# Side-chain changes in an antibody Fv against a DUF7683 protein

The target was a DUF7683 domain-containing protein from Pleionea mediterranea, possibly a single domain of it. The site lay across several strands and neighbouring loops, mixing aromatic and acidic side chains.

Target sequence: MIDMEFKVRRYISEFSEETDELIAEYDLGSFELKEFQIEFGEPNSESPMFDCYPIKECNVEFLAKYLEKEPEWDFVHKAYFLEAHAI

Starting Fv: VH: QVQLVESGGGLVKPGGSLRLSCAASGFTFNEYKMTWIRQAPGQGLEWVSYIFPGIRAAYYADSVKGRFTISRDNAKNSLFLQMNSLRVEDTAVYYCARIKGFFELDVWGQGTTVTVSS VL: DIQMTQSPSSLSASVGDRVTITCRASQSISSFLNWYQQKPGKAPKLLIYAASSLQSGVPSRFSGSGSGTDFTLTISSLQPEDFATYYCQQGYDPYTFTFGQGTRLEIK

This is the structural model for those sequences.
């Protein structure tokens, strides 16, 4: 566990499955750690979820509650990840 | 025991190609971002590329973009680096490493040596 | 790219000494700085993450501090096995990450 408090940017990264390149990023408007831990199956309740989590089609309804701008979801041609980075 | 083992290094002429491999064991490979780091003789550490878990999405250092391709085979717990159009300045020891959190490289392999020389 | 500058480039010290190595980032990286130790002929080893958190299995004589642009690695009582080169590395930039140029520590 990290000893220091810091702010993080929480966002969804969107990649092309054809080119493997980043297409877009979608910032979360809000974040609730316990709800996200449950949704993404994080077993460690002390984890701040700083790792990268693949997003599946079943996560879309949950994520819509936290996004100001929602991707045009295309799980056939694109891949999506929940990410955290320092700010 | 968590372990990474690189292979595939060797001597190659400028303009040539080489493919590096990294075998992972002792952890759930497909849950982690993975990276290649290189170190030229007598020099410091330089990041090369990293790849996302589960798919082929990746980022590259400007110095290798367009020439190198990182990939993974999660069924074989293996990370790869395809190096094309090699240059003398690509001469280095290449390490694979596991990424945690905010780019914490907590597990490293022993390295494999690439020498690009006429 | 965020440039990481270490100081000094090399130093010599005696067993038992307190050693301090510094790392400066070209812009604020908050506390997202990692420290590595590399012994000759071996791969680097993570010592400190998030500026001050000690990696599992690392001796308690190692500590890290700092935030923003200025960071310090301290060895409280130098041991013979601490002869190595030390690198800092920023984990702040989501698309690239950079290492300092290294600090070579020689034991007298």
């Amino acid at each position: 566990m990290i000893d220091m408090e810091f702010k993080v940017r929480r966002y969804i990264s969107e990649f092309s499955e054809e080119t493997d390149e980043l297409i877009a990023e979608y910032d979360l408007g809000s974040f609730e750690l316990k709800e996200f831990q449950i949704e993404f199956g994080e077993p460690n309740s002390e984890s701040p979820m700083f790792d990268c989590y693949p997003i599946k089609e079943c996560n879309v309804e949950f994520l819509a509650k936290y996004l100001e701008k929602e991707p045009e979801w295309d799980f056939v041609h694109k891949a999506y990840f929940l990410e955290a980075h320092a700010i | 025991q968590v372990q990474l083992v690189e292979s595939g290094g060797g001597l190659v002429k400028p303009g040539g190609s080489l493919r590096l491999s990294c075998a992972a064991s002792g952890f759930t490979f497909n849950e982690y971002k993975m990276t290649w780091i290189r170190q030229a003789p007598g020099q410091g550490l330089e990041w090369v590329s990293y790849i996302f878990p589960g798919i082929r999405a990746a980022y590259y250092a400007d110095s290798v973009k367009g020439r190198f391709t990182i990939s993974r085979d999660n069924a074989k717990n293996s990370l790869f680096l395809q190096m094309n159009s090699l240059r003398v300045e690509d001469t280095a020891v290449y390490y694979c490493a596991r990424i945690k959190g905010f780019f914490e490289l907590d597990v490293w392999g022993q390295g494999t040596t690439v020498t690009v020389s006429s | 790219d965020i440039q990481m500058t270490q100081s000094p480039s090399s130093l010599s010290a005696s067993v038992g000494d307190r050693v301090t190595i510094t790392c400066r980032a070209s812009q604020s990286i908050s506390s997202f700085l990692n420290w590595y130790q590399q012994k000759p002929g071996k791969a680097p080893k993570l010592l400190i993450y998030a500026a001050s958190s000690l990696q599992s299995g690392v001796p308690s004589r190692f500590s890290g501090s700092g935030s923003g642009t200025d960071f310090t690695l301290t060895i409280s009582s130098l041991q013979p096995e601490d002869f190595a080169t030390y690198y800092c590395q920023q984990g702040y930039d989501p698309y690239t990450f950079t290492f300092g140029q290294g600090t070579r520590l020689e034991i007298k």

Numbering is sequential along each chain. All structures and outcomes here were computed, and none was checked by experiment. Each variant was compared with the template, the best design up to that point.

## 1. Heavy-chain F52Q

F52Q in CDR-H2 underperformed in silico. The phenylalanine had rested against target F15, C52, F81 and E83, whereas the glutamine variant could not be placed reliably. This largely hydrophobic patch probably needed the ring.

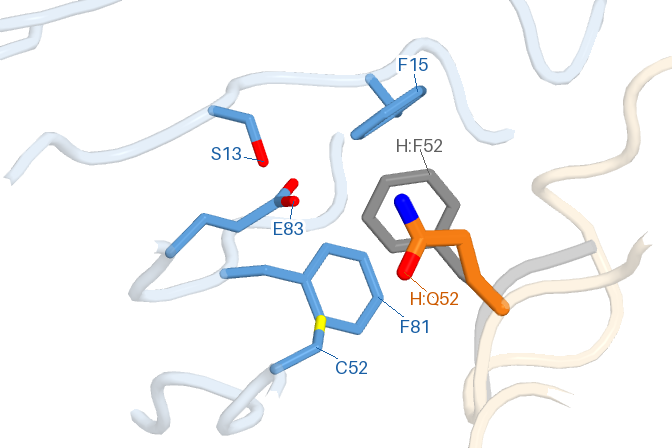
Heavy-chain F52Q near target F15, C52, F81 and E83, with the old side chain gray, the new one orange and target residues blue. Each close-up shows one of several predicted models, with close polar atoms joined by dashes; the text counts only contacts that most of the models share.

## 2. Heavy-chain F52W, R56V and Y59L

Together, F52W, R56V and Y59L in CDR-H2 lowered computed binding. Heavy-chain R56 had formed a salt bridge with target D20, and heavy-chain F52 and Y59 had both touched target F15. No dependable pose emerged, so tryptophan's bulk, the missing charge and the lost tyrosine ring all remained possible causes.

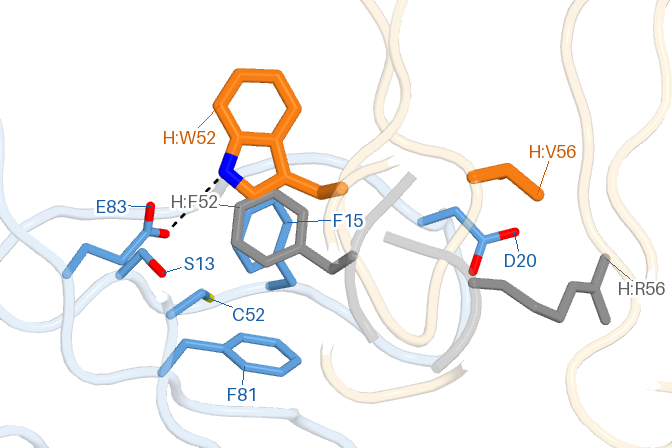
Heavy-chain F52W and R56V with target F15, D20, F81 and E83.

## 3. Heavy-chain F102L with light-chain S52K and Y92L

Heavy-chain F102L (CDR-H3) with light-chain S52K (CDR-L2) and Y92L (CDR-L3) was inferior by the score. The phenylalanine had contacted target V8, F50, A84 and H85, the tyrosine had met target A86 and I87, and the serine had no stable partner. Shrinking two aromatics may have loosened the fit, but the new pose was too uncertain to tell.

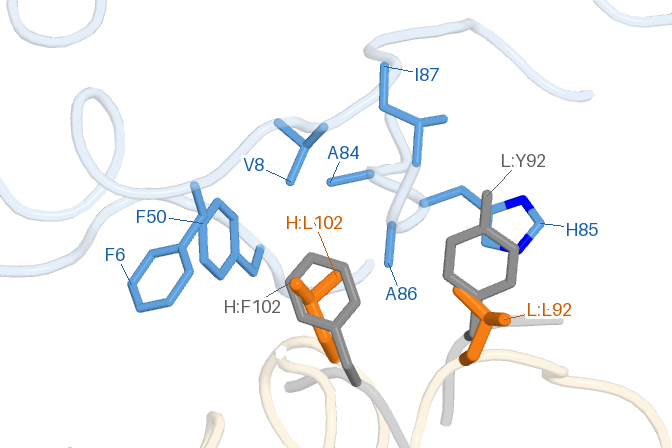
Heavy-chain F102L and light-chain Y92L near target V8, F50, H85 and I87.

## 4. Heavy-chain G101P

The predicted effect of G101P in CDR-H3 was negative. The glycine backbone had hydrogen-bonded to target D51. Proline lacks an amide hydrogen and restricts the loop, either of which might explain why no convincing complex was found.

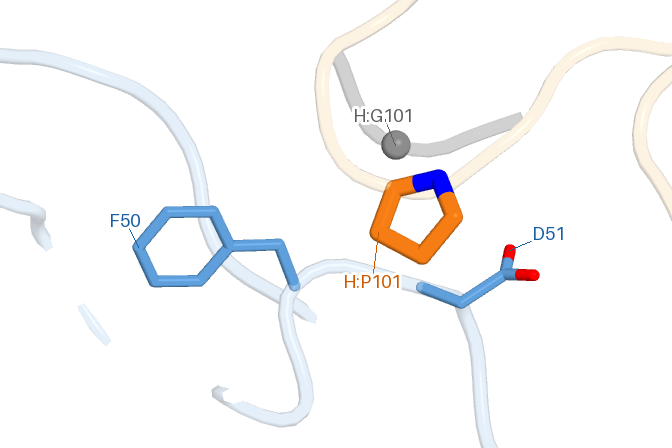
Heavy-chain G101P beside target F50 and D51.

## 5. Heavy-chain G101D

G101D was expected to give a weaker binder, also without a trustworthy pose. Aspartate would bring negative charge near target D51, the glycine's partner. Taken with proline, this suggested that the position needed glycine's small size or backbone freedom.

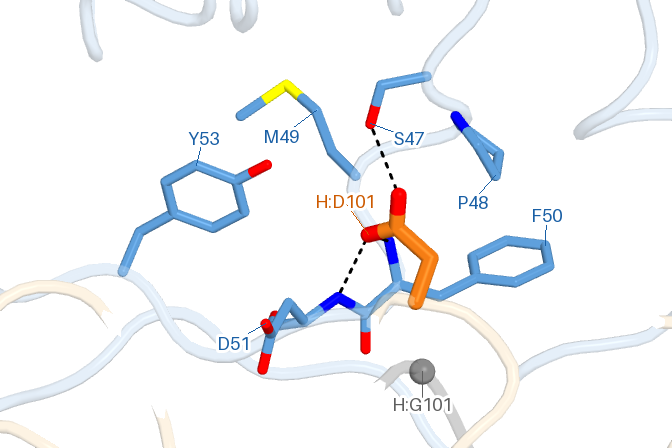
Heavy-chain G101D with target M49, F50, D51 and Y53.

## 6. Light-chain S30F

Computed binding went down with S30F in CDR-L1. The serine had only grazed target I87, and the variant's placement was uncertain, leaving the loss unexplained. The starting Fv was still the template.

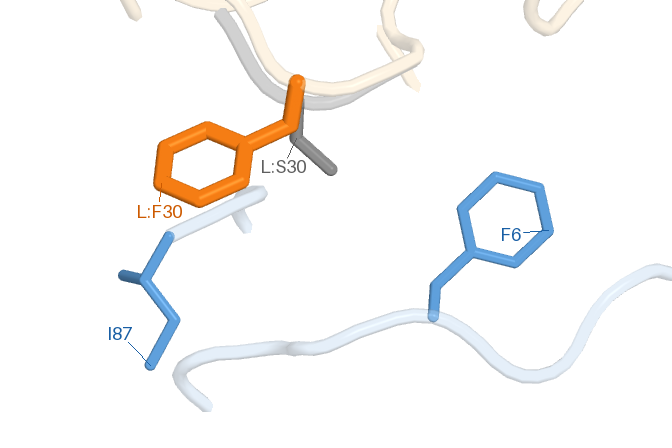
Light-chain S30F near target F6 and I87.

## 7. Light-chain P94K

P94K in CDR-L3 outperformed the template in silico. Proline had simply leaned on target H85. Lysine kept that contact and added a backbone hydrogen bond to it, a salt bridge with target E25 and a hydrogen bond to target Y11. These gains apparently outweighed the like charge of nearby target R9. The change was carried forward.

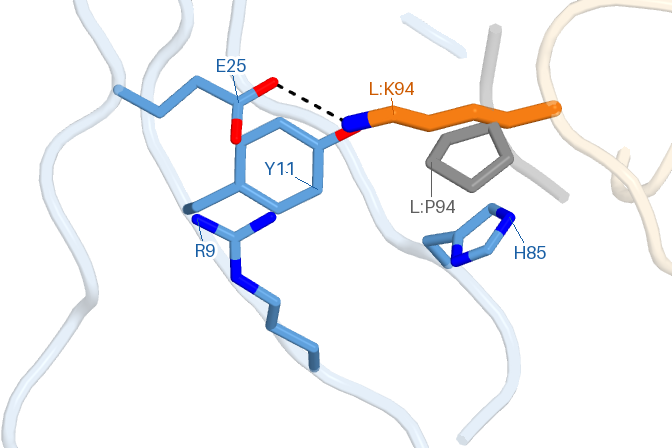
Light-chain P94K among target R9, Y11, E25 and H85.

## 8. Heavy-chain F52Y

F52Y in CDR-H2 raised computed binding sharply and joined the template. Tyrosine preserved the contacts with target F15, C52, F81 and E83 and added a hydrogen bond to E83. Its hydroxyl probably satisfied the acid while its ring still covered the hydrophobic patch. Elsewhere, heavy-chain F102 reached target A86, and light-chain K94 lost its bond to target Y11.

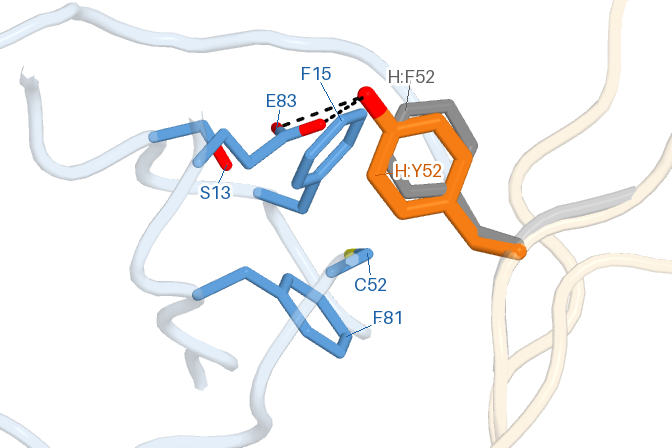
Heavy-chain F52Y with target F15, C52, F81 and E83.

## 9. Heavy-chain F102M with light-chain S53R and Y92W

Heavy-chain F102M (CDR-H3) with light-chain S53R (CDR-L2) and Y92W (CDR-L3) was superior by the score, and all three were kept. Methionine retained target V8, F50, A84 and H85 but gave up A86. Where serine had no lasting contact, arginine lay against target I2 and F6 and paired with E5. Tryptophan held target A86, regained I87 and made a backbone hydrogen bond to H85. Light-chain K94 also recovered its bond to target Y11. The wider light-chain footprint plausibly helped, though no change was tested alone.

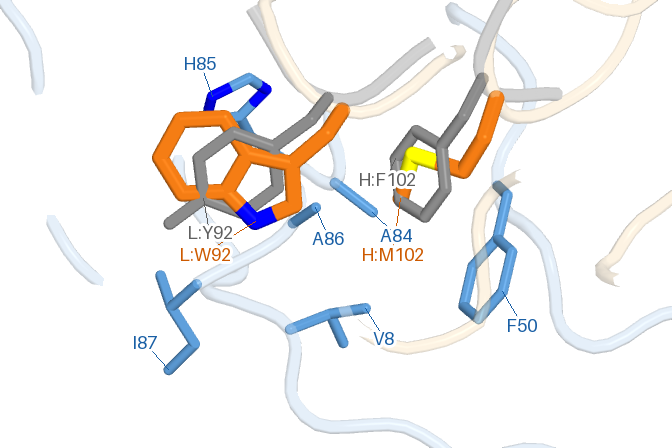
Heavy-chain F102M and light-chain Y92W near target V8, F50, H85, A86 and I87.

## 10. Heavy-chain I55Y

I55Y in CDR-H2 was expected to be a much weaker binder. Isoleucine had nestled against target F15, A79 and F81, while tyrosine found no consistent partner, perhaps because it did not fit. Heavy-chain R56 gained a bond to the backbone of target E17, but light-chain F32 lost touch with target F50.

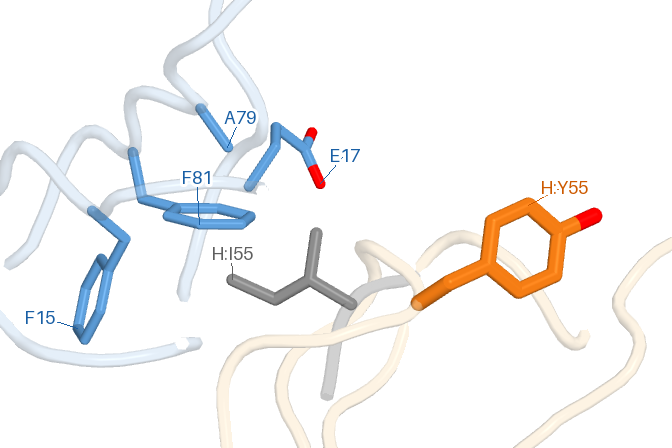
Heavy-chain I55Y near target F15, E17, A79 and F81.

## 11. Heavy-chain K100D

K100D in CDR-H3 had a strongly negative predicted effect. Lysine had only brushed target D51, but aspartate set a like charge beside it, and the salt bridge between heavy-chain R56 and target D20 disappeared. Repulsion was a likely cause, suggesting that charge mattered even with little direct contact.

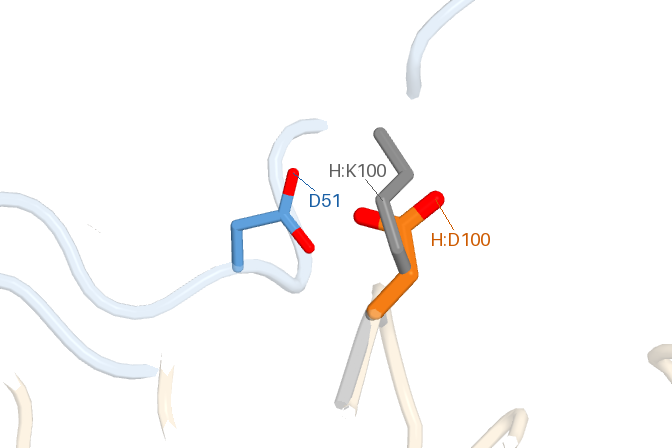
Heavy-chain K100D beside target D51.

## 12. Heavy-chain I55L

I55L underperformed by a wide margin in silico. Leucine kept isoleucine's contacts with target F15, A79 and F81 and added E17, so the contacts did not explain the drop. Isoleucine's branching close to the backbone may have suited the loop better.

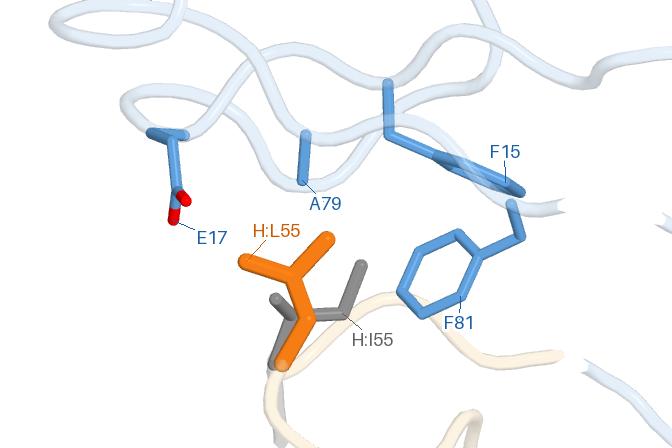
Heavy-chain I55L with target F15, E17, A79 and F81.

## 13. Heavy-chain M102F with light-chain F32Y and R53S

Computed binding fell steeply when heavy-chain M102F and light-chain R53S, both reversions, were combined with light-chain F32Y in CDR-L1. Phenylalanine met the same target residues as methionine, but serine surrendered target I2, F6 and the E5 salt bridge. Tyrosine kept target F6 and A86, lost F50 and bonded to the K7 backbone. Losing the arginine was a plausible cause, but was not isolated.

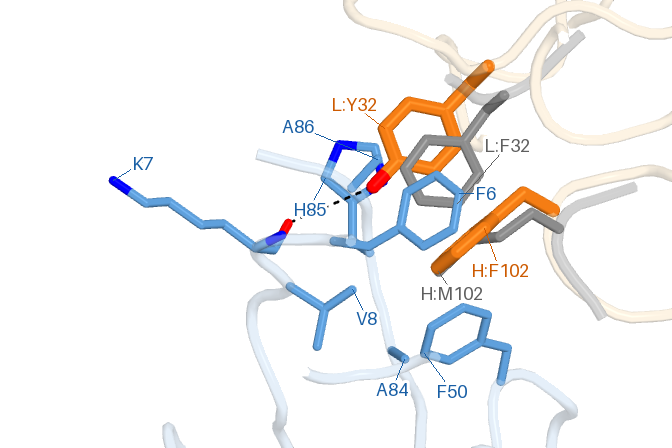
Heavy-chain M102F and light-chain F32Y near target F6, K7, F50 and A86.

## 14. Heavy-chain P53L, I55T and M102L

P53L and I55T in CDR-H2, with M102L in CDR-H3, were far inferior by the score. Heavy-chain L53 added target F15 to proline's contacts with C52 and F81. Threonine traded isoleucine's hydrophobic contacts for a backbone-to-backbone hydrogen bond with target D20. Heavy-chain L102 retained only target F50, losing V8, A84 and H85. Two hydrophobic patches thus lost cover, and either might have mattered.

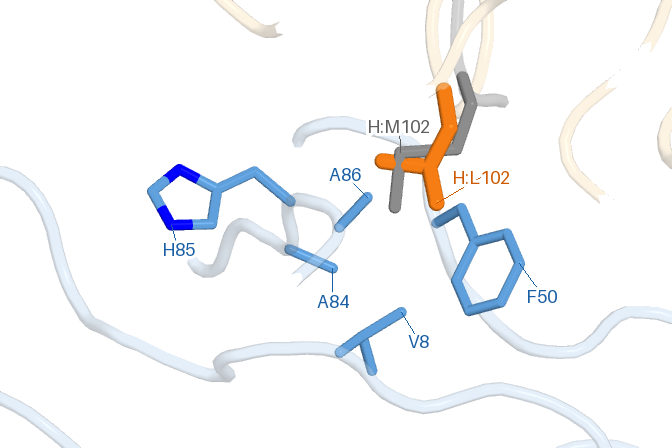
Heavy-chain M102L with target V8, F50, A84 and H85.

## 15. Heavy-chain Y52R

With Y52R, computed binding dropped heavily. Arginine kept target F15 and formed a salt bridge with E83, but lost C52 and F81. Heavy-chain K33 lost its own bridge to that glutamate, while light-chain W92 and K94 lost hydrogen bonds to target H85 and Y11, respectively. The new ion pair seemingly replaced an existing one at the cost of the ring.

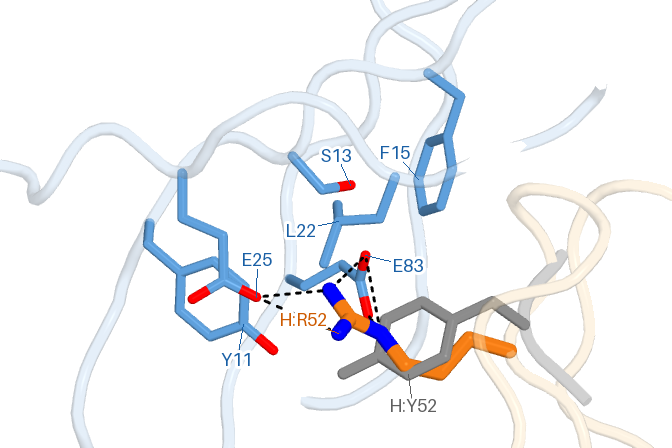
Heavy-chain Y52R near target Y11, F15 and E83, with the old binder laid onto the new pose.

## What the target wanted

Variant 9 was the best overall, carrying heavy-chain F52Y and F102M and light-chain S53R, Y92W and P94K. It far outperformed the starting Fv in silico, with a confidently modelled interface.

Final Fv: VH: QVQLVESGGGLVKPGGSLRLSCAASGFTFNEYKMTWIRQAPGQGLEWVSYIYPGIRAAYYADSVKGRFTISRDNAKNSLFLQMNSLRVEDTAVYYCARIKGMFELDVWGQGTTVTVSS VL: DIQMTQSPSSLSASVGDRVTITCRASQSISSFLNWYQQKPGKAPKLLIYAASRLQSGVPSRFSGSGSGTDFTLTISSLQPEDFATYYCQQGWDKYTFTFGQGTRLEIK

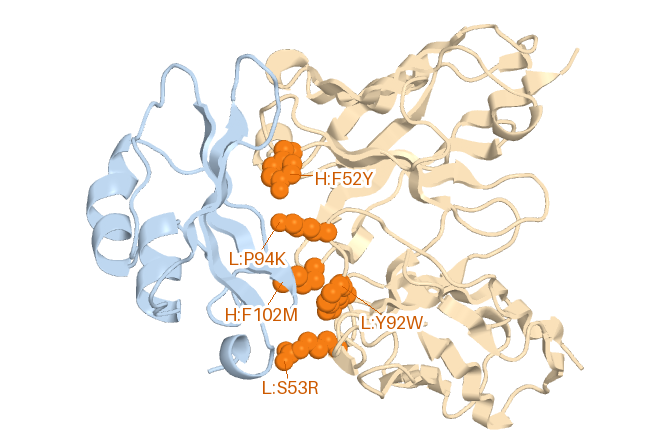
The final complex, with the target pale blue, the binder pale orange and side chains differing from the start as orange spheres.

On the heavy chain, the predictions favored tyrosine at 52, covering target F15 and F81 while bonding to E83, isoleucine at 55 and glycine at 101. Methionine or phenylalanine at 102 covered the patch around target V8 and F50. On the light chain they favored lysine at 94, facing target E25, and, as part of a joint change, arginine at 53 near target E5 and tryptophan at 92 beside target H85. Heavy-chain K33 and R56 supplied further salt bridges to target E83 and D20.

The predictions disfavored acids near target D51, glutamine or arginine at heavy-chain 52, tyrosine or even leucine at heavy-chain 55, proline at heavy-chain 101 and phenylalanine at light-chain 30. Overall, they favored closely fitted hydrophobic side chains bordered by positive charges facing the target's acids.